Changing a minibinder against a Bacteroidota transcriptional regulator

The target was a transcriptional regulator from Bacteroidota.

Target sequence: MKVLIEGLSDTFDNRVRLGIMSMLMVNDWVEFTSFKSMLDLTDGRLASHLKVLEGESYIEVQKQFIGRKPNTSYRATPQGRKAFNDHLDALEKLLKLRSPNGNQSGENKEPKT

Starting binder sequence: DEEEAEEEEEEEERREREILERLLDALAVAVAFMRRRMEKAEKGELDEEEKKEAKYAASFYAFSFGALIDFLKEYNEEEEEEEEQ

Modelled complex:
């Protein structure tokens, strides 16, 4: 069981960082407040995880004002998108190794209801 | 008596494997959903309803992966307890 996790990126073995990247893979720019509400995190915990991803160059930050209100948004970089895709590829490969057809010795219940 | 205790330990391990298999099955579904949404997002084909679905897909994936990690952490903590002695 440990071996399955060791084959994956340490950056993505954290639920919060994985959630952040997952949202960025399916959206373009995501606001800090959207992460907070979606992942139910405090500002400090969210900021800490975003800093890790930024340090890996997986995300980029855009700080702007909408009116007089500061707005901080994030987007996945090409490097981050590749790292997330590599993570999914590795995970899918591991999931395939436990596929029902990975071991041909057993009968499946295919023809039954 | 010792044979019965050994059988209970083996059954507990089998139940733990069954839980792991369910978590891996849920994760496989979540990964497939993420792949589909990522493809649509890259093509700019996500409308407002699909953006909502993409957020749920991301949340479901994070939850499924987190549940797997939590299960494996509990397993590893049992090993660490034995080593700390």
């Amino acid at each position: 069981m440990k071996v399955l996790i060791e084959g994956l990126s340490d950056t993505f073995d954290n639920r919060v960082r994985l959630g952040i990247m997952s949202m960025l893979m399916v959206n373009d720019w995501v606001e800090f407040t959207s992460f907070k509400s979606m992942l139910d995190l405090t500002d400090g915990r969210l900021a800490s995880h975003l800093k890790v991803l930024e340090g890996e160059s997986y995300i980029e930050v855009q700080k702007q004002f909408i009116g007089r209100k500061p707005n901080t948004s994030y987007r996945a970089t090409p490097q981050g998108r590749k790292a997330f895709n590599d993570h999914l590829d590795a995970l899918e490969k591991l999931l395939k190794l436990r596929s029902p057809n990975g071991n041909q010795s057993g009968e499946n219940k295919e023809p039954k209801t | 008596d010792e044979e019965e205790a050994e059988e209970e330990e083996e059954e507990e391990e089998r139940r733990e494997r069954e839980i792991l298999e369910r978590l891996l099955d849920a994760l496989a579904v979540a990964v497939a959903f993420m792949r589909r949404r990522m493809e649509k997002a890259e093509k700019g084909e996500l409308d407002e309803e699909e953006k909502k679905e993409a957020k749920y897909a991301a949340s479901f994936y994070a939850f499924s992966f987190g549940a797997l990690i939590d299960f494996l952490k509990e397993y590893n903590e049992e090993e660490e307890e034995e080593e700390e002695q």

All structures and effects on binding were calculated, and none was measured in an experiment.

Round 1 changed the binder by D25→E/K55→Q, which left predicted affinity about the same. In the first helix, the longer glutamate lost the salt bridge that D25 had made with target R98. In the second helix, Q55 settled against target M38, which the lysine had only grazed. The loss and gain may have offset each other, and the starting design remained the current lead.

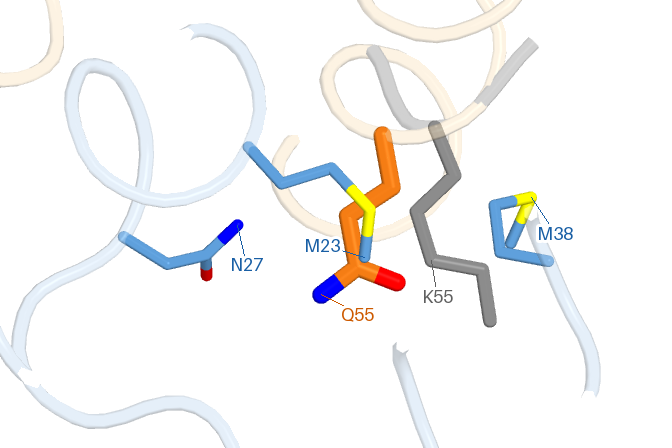
K55→Q is shown with target M23, N27 and M38, with the old side chain gray, the new one orange and target residues blue, as in all close-ups. Here and below, any dashes link polar atoms that lie close in one sampled model; the text counts only contacts that most of the models share.

Round 2, Y56→L/N76→V, made no clear difference to the calculation. Binder Y56 had only brushed target M38, and leucine made no lasting contact. Valine at 76 lay against target K2, as asparagine had, suggesting that this contact did not need an amide. Neither change was kept.

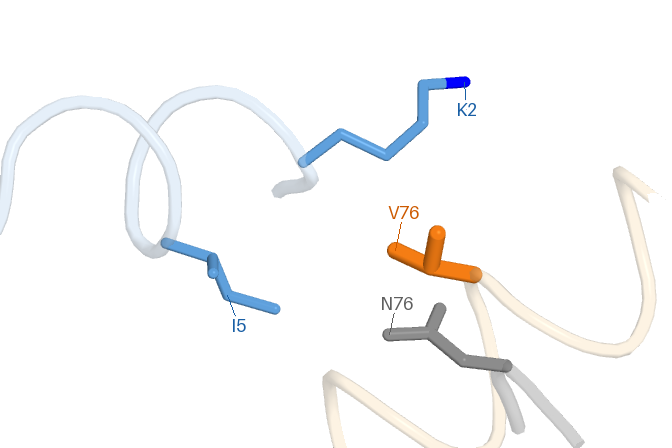
N76→V is shown with target K2 and I5.

In round 3, R35→H/M38→Q/F65→M was strongly disfavored by the calculation, and the binder could not be placed reliably. In the current lead, R35 formed salt bridges with target D89 and E92, binder M38 lay against target M25, F84 and L88, and F65 met target L8, L18, H87 and L91. Histidine is shorter than arginine and mostly uncharged, glutamine is polar, and methionine lacks a flat ring. Any of these differences could have contributed.

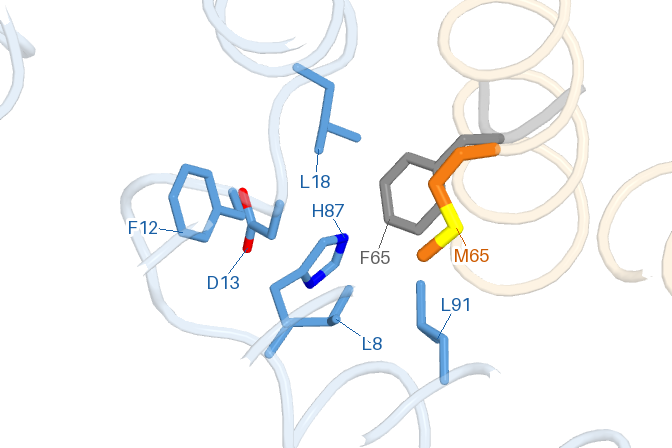
F65→M is shown with target L8, F12, D13, L18, H87 and L91.

Round 4 tried E21→N/D25→P/R35→K and was predicted to weaken binding, with no trustworthy model of the complex. Binder E21 and D25 had both paired with target R98, and their replacements carried no charge. Proline also tends to disrupt a helix. Lysine preserved the positive charge that had faced target D89 and E92, so it seemed the mildest change, although its effect was not isolated.

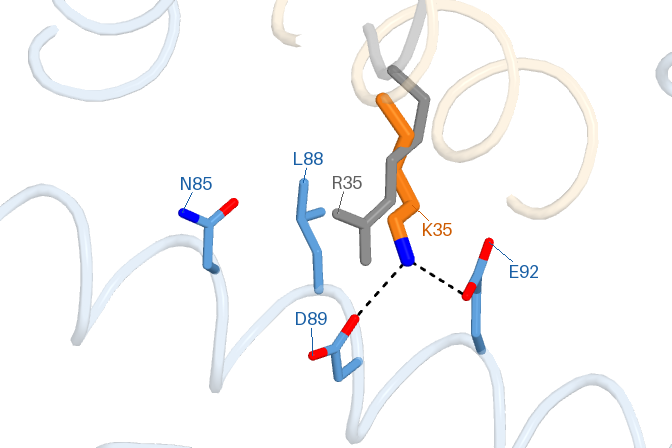
R35→K is shown with target N85, L88, D89 and E92.

With L20→V/L24→M in round 5, the design was expected to bind about as well as the current lead. Methionine covered target L95 and R98 as leucine had, and position 20 still only skimmed target M1. Elsewhere, binder K73 gained a salt bridge to target D13 while binder E21 lost its bridge to target R98. These conservative changes were not retained.

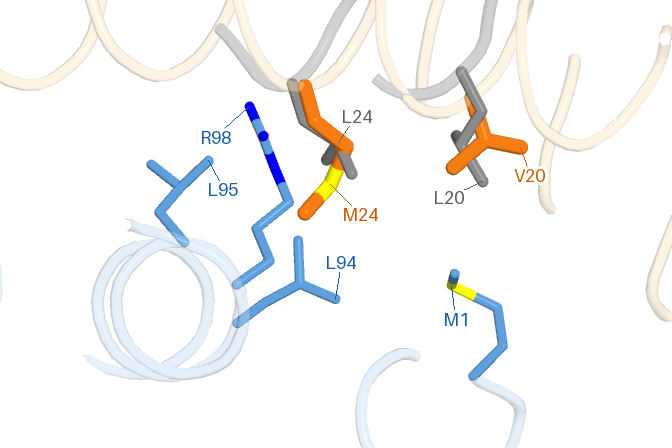
L24→M and L20→V are shown with target M1, L94, L95 and R98.

Round 6, A41→V/L72→I, was neither favored nor disfavored by the model. Valine met target V26 as alanine had, while isoleucine shifted the contact at 72 from target M1 and I5 to L4 and I5. Binder M34 also reached target V26, but binder D70 lost its salt bridge to target R15. Both sites appeared to tolerate a different hydrophobic shape, and the current lead stood.

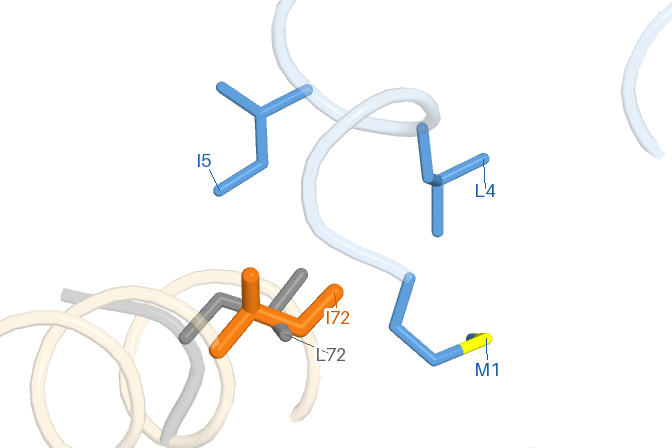
L72→I is shown with target M1, L4 and I5.

Round 7 introduced L20→K/K55→R, and predicted affinity hardly moved. Lysine gave up the faint contact between position 20 and target M1. Arginine at 55 hydrogen-bonded to target N27 and rested against target M38, both of which the old lysine had merely approached. The added contacts brought no evident advantage, and the pair was dropped.

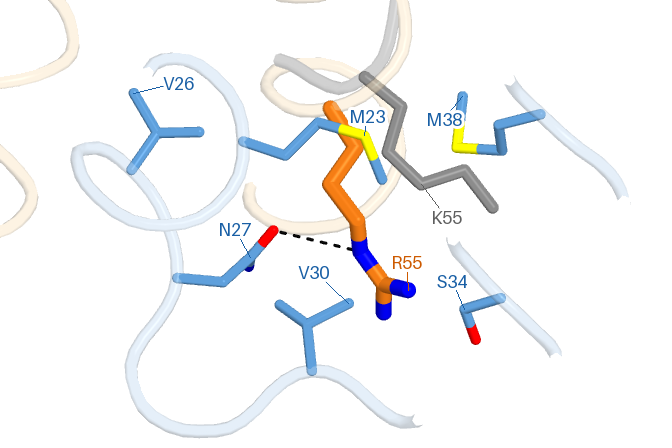
K55→R is shown with target M23, V26, N27, V30, S34 and M38.

In round 8, Y61→F/F63→N was predicted to strengthen binding. Phenylalanine at 61 lost the tyrosine's hydrogen bond to target H87 but stayed among target L18, F84, L88 and L91, a hydrophobic patch that may suit a ring without a hydroxyl. At 63, a ring with no stable target contact gave way to an asparagine at the edge of target R15. Binder A28 gained contact with target L95, while binder L27 left target L91. Neither change could be credited alone, and both entered the current lead.

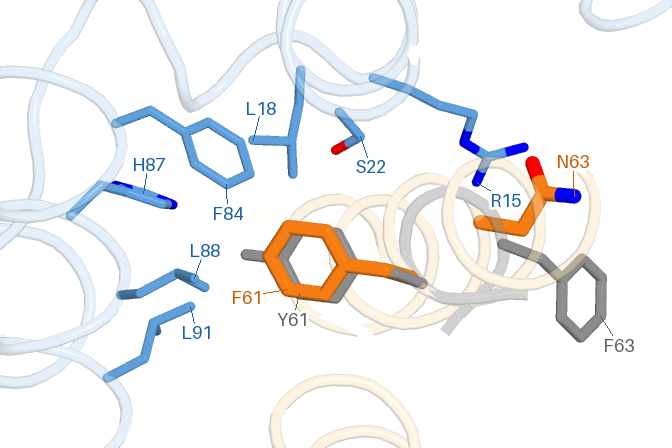
Y61→F and F63→N are shown with target R15, L18, S22, F84, H87, L88 and L91.

Round 9, E21→D/E79→D, had no appreciable effect on predicted binding. Binder E21 was by then only loosely near target R98, as was its replacement, and shortening residue 79 removed a marginal contact with target K2. Binder F65 also drew away from target D13. Both changes preserved charge at the fringe of the interface, which may explain the tolerance. Neither was adopted.

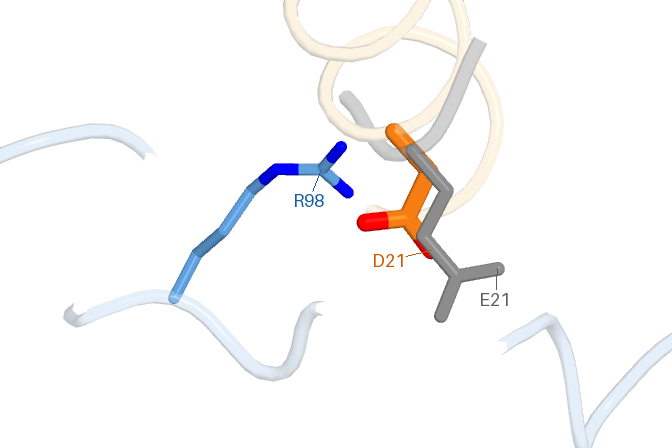
E21→D is shown with target R98, with the old binder laid onto the new pose.

The round 10 design, L20→A/V31→S/G66→P, was much less likely to bind, by the model, which found no dependable arrangement for it. Binder L20 had contacted target M1, V31 had sat against target L88 and E92, and G66 had lain near target R15. Serine put a small polar group at a hydrophobic contact, and proline probably strained the second helix. Their separate costs could not be resolved.

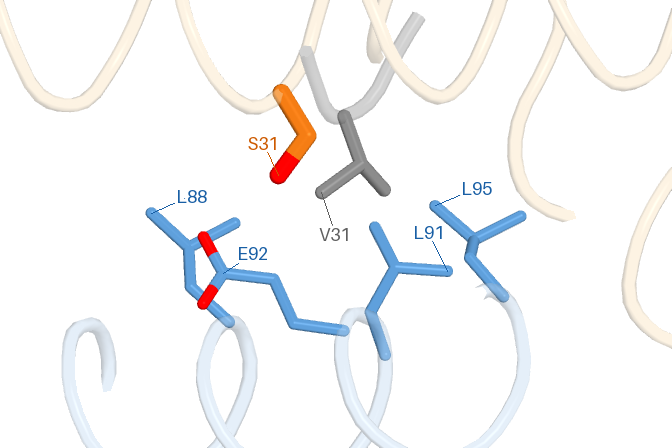
V31→S is shown with target L88, L91, E92 and L95.

Round 11 made A54→L/A62→W, and predicted affinity was lower. Leucine kept the contact with target V26. Tryptophan spread across target R15, G19, M38 and L39, where alanine had lightly touched R15, L18 and G19. However, binder A58 lost target M23 and binder L72 lost target I5. The added bulk may have propped the second helix away from the target, so that a local gain cost contacts farther along.

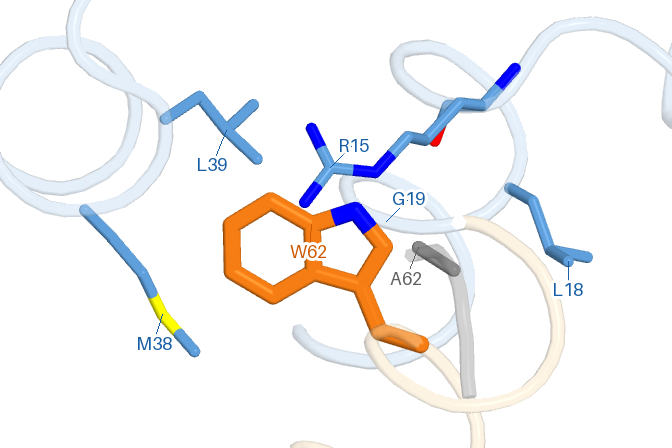
A62→W is shown with target R15, L18, G19, M38 and L39.

For G66→M/N76→Q in round 12, the calculation showed no real preference. Methionine reached target N14 and R15, while glutamine lost the contact with target K2. Binder F65 parted from target D13, and the salt bridge from binder D70 to target R15 disappeared. Position 66 thus had room for a side chain, but the current lead was unchanged.

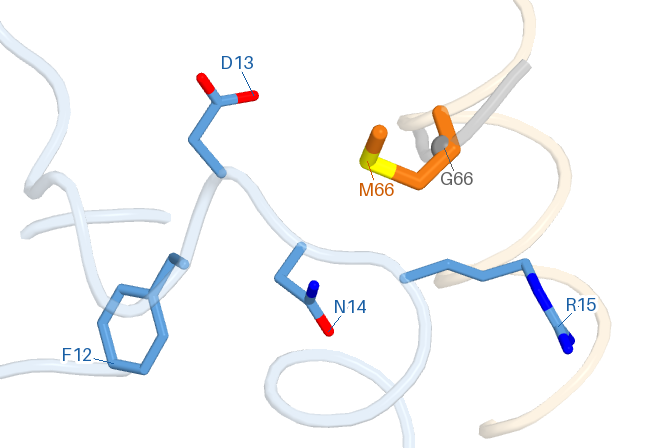
G66→M is shown with target F12, D13, N14 and R15.

Round 13, L24→M/L68→E, was expected to give a weaker binder. Methionine added target L94 to its contacts with L95 and R98, and neither residue at 68 steadily touched the target. Yet binder F61 lost target L91, and binder F65 lost target L8 and D13. Since L24→M had been tolerated in round 5, suspicion fell on the new charge at 68, which may have unsettled the nearby rings indirectly.

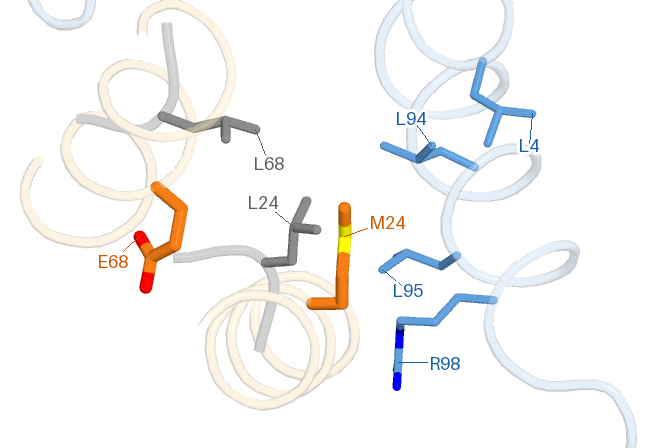
L24→M and L68→E are shown with target L4, L94, L95 and R98.

In round 14, F65→L/G66→R was disfavored by the calculation. Binder F65 had spanned target L8, D13, L18, H87 and L91, whereas leucine reached only L18. Arginine at 66 lay against target R15, bringing positive charges together, and binder A28 lost target L95. Reduced hydrophobic coverage and charge repulsion were both plausible causes.

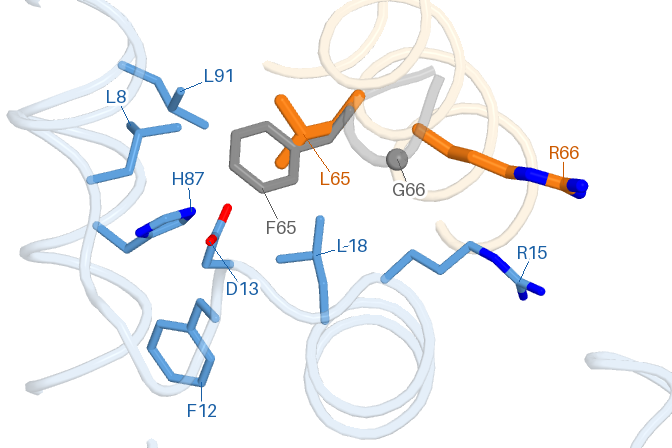
F65→L and G66→R are shown with target L8, F12, D13, R15, L18, H87 and L91.

Round 15 brought V31→L/K55→M, and predicted affinity was higher. Leucine kept valine's contacts with target L88 and E92 and extended to L91. Methionine met target M23 and V30 as well as M38, a nonpolar cluster that may suit it better than the lysine, glutamine or arginine tried there. Binder L27 regained target L91 and binder K51 met target N27, although binder M34 and F61 lost target F84 and binder A28 lost target L95. Both changes joined the current lead, with their separate contributions unknown.

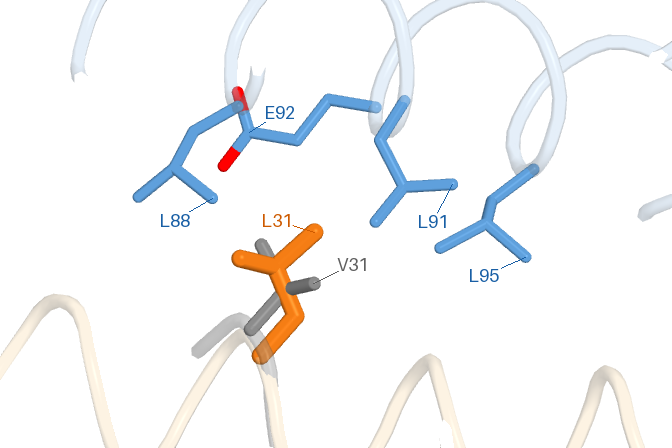
V31→L is shown with target L88, L91, E92 and L95.

Round 16, D25→E/A58→E, left the design about equally likely to bind, by the model. As in round 1, glutamate at 25 failed to hold the salt bridge to target R98. Glutamate at 58 kept target S22 and M23 and added V26. Binder L20 and M34 picked up target M1 and F84, respectively, while binder F61 lost target L91. This reshuffling was not carried forward.

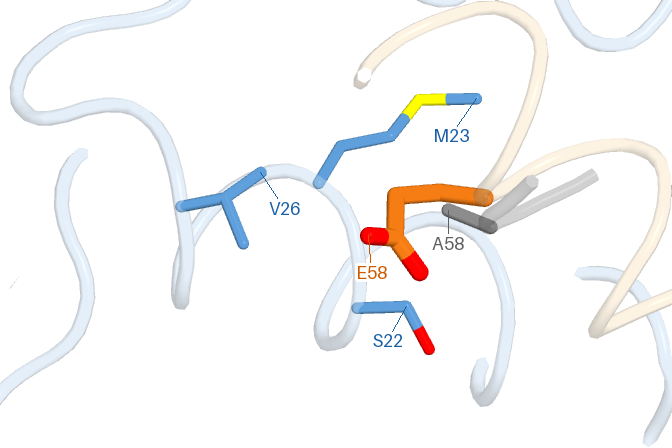
A58→E is shown with target S22, M23 and V26.

In round 17, E10→Q/R37→K/I69→K was favored by the calculation. Position 10 stayed clear of the target, and position 37 remained just within reach of target V26. Binder I69 had only grazed target I5 and D13, but lysine formed a salt bridge with that loop aspartate and hydrogen-bonded to its backbone. This was the likeliest source of the gain, though it was not tested alone. Binder L27 lost target L91 and binder F65 lost target L8. All three changes passed into the current lead.

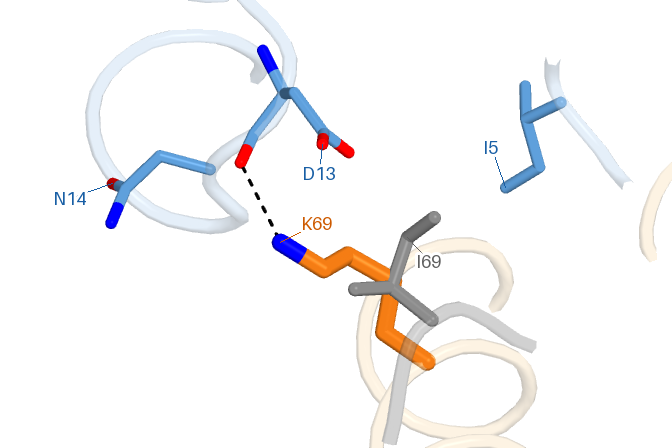
I69→K is shown with target I5, D13 and N14.

Round 18 tested K51→R/S59→V, with essentially no change in predicted affinity. Arginine stayed on the margin of target N27, as lysine had. Valine made firmer contact than serine with target M38, but binder M34 lost target V26. One hydrophobic contact may simply have replaced another, and the current lead was kept.

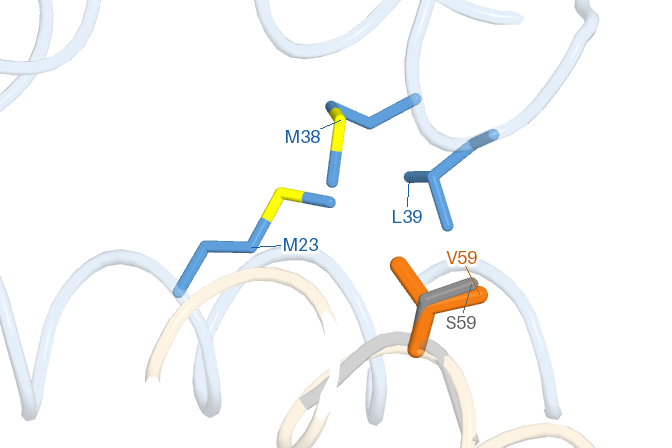
S59→V is shown with target M23, M38 and L39.

Round 19, L20→K/R35→K, was predicted to strengthen binding. Neither residue at 20 held a contact with the target. Lysine at 35 kept the salt bridges to target D89 and E92 but gave up arginine's hydrogen bond to N85 and its contact with L88. Binder L24 also lost target L95, and binder M38 lost target F84. These contacts did not explain the gain, but the result suggested that R35→K had not been the main problem in round 4. Both changes were kept.

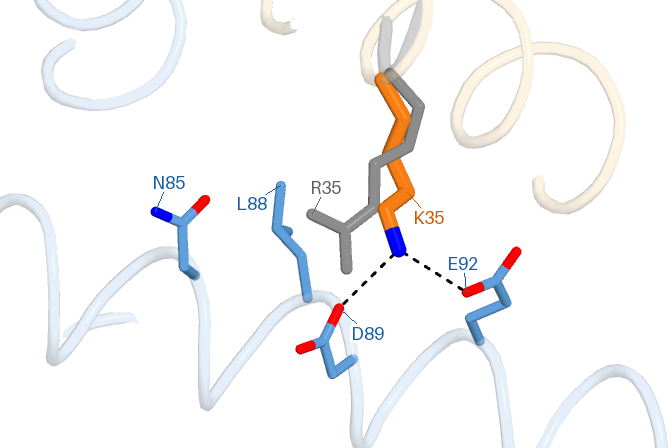
R35→K is shown with target N85, L88, D89 and E92.

The round 19 design was the best overall, carrying E10→Q/L20→K/V31→L/R35→K/R37→K/K55→M/Y61→F/F63→N/I69→K. It was expected to be a much stronger binder than the starting design, and its interface was modelled with confidence.

Final binder sequence: DEEEAEEEEQEEERREREIKERLLDALAVALAFMKRKMEKAEKGELDEEEKKEAMYAASFFANSFGALKDFLKEYNEEEEEEEEQ

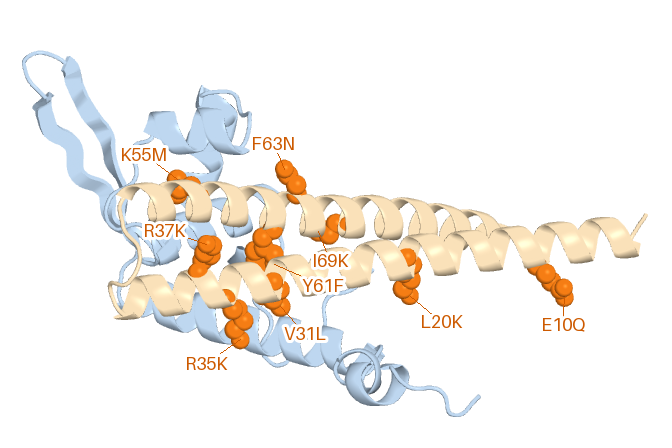
The whole final complex is shown with the target pale blue, the binder pale orange and the side chains that differ from the start as orange spheres.

Against this target, the predictions favored a hydrophobic center supplied by both binder helices. Leucine at 31 and phenylalanine at 61 covered target L88 and L91, and phenylalanines at 61 and 65 covered target L18. Methionines at 34, 38 and 55 lined the surface around target S22, M23, M25, V26 and V30, supported by alanines at 41, 54 and 58.

Around that center, the predictions favored complementary charge. Lysine at 35 paired with target D89 and E92, and lysine at 69 with target D13. Binder E21 and D25 faced target R98, with aspartate holding the bridge at 25 better than glutamate, and N63 hydrogen-bonded to target R15.

The calculations disfavored designs with proline in either helix, polar replacements at 31 or 38, no aromatic ring at 65, tryptophan at 62 together with leucine at 54, glutamate at 68, or arginine at 66 beside target R15. Each of these came with other changes, so they are cautions drawn from combinations. Extra contacts alone often left predicted affinity unchanged, especially when others were lost elsewhere.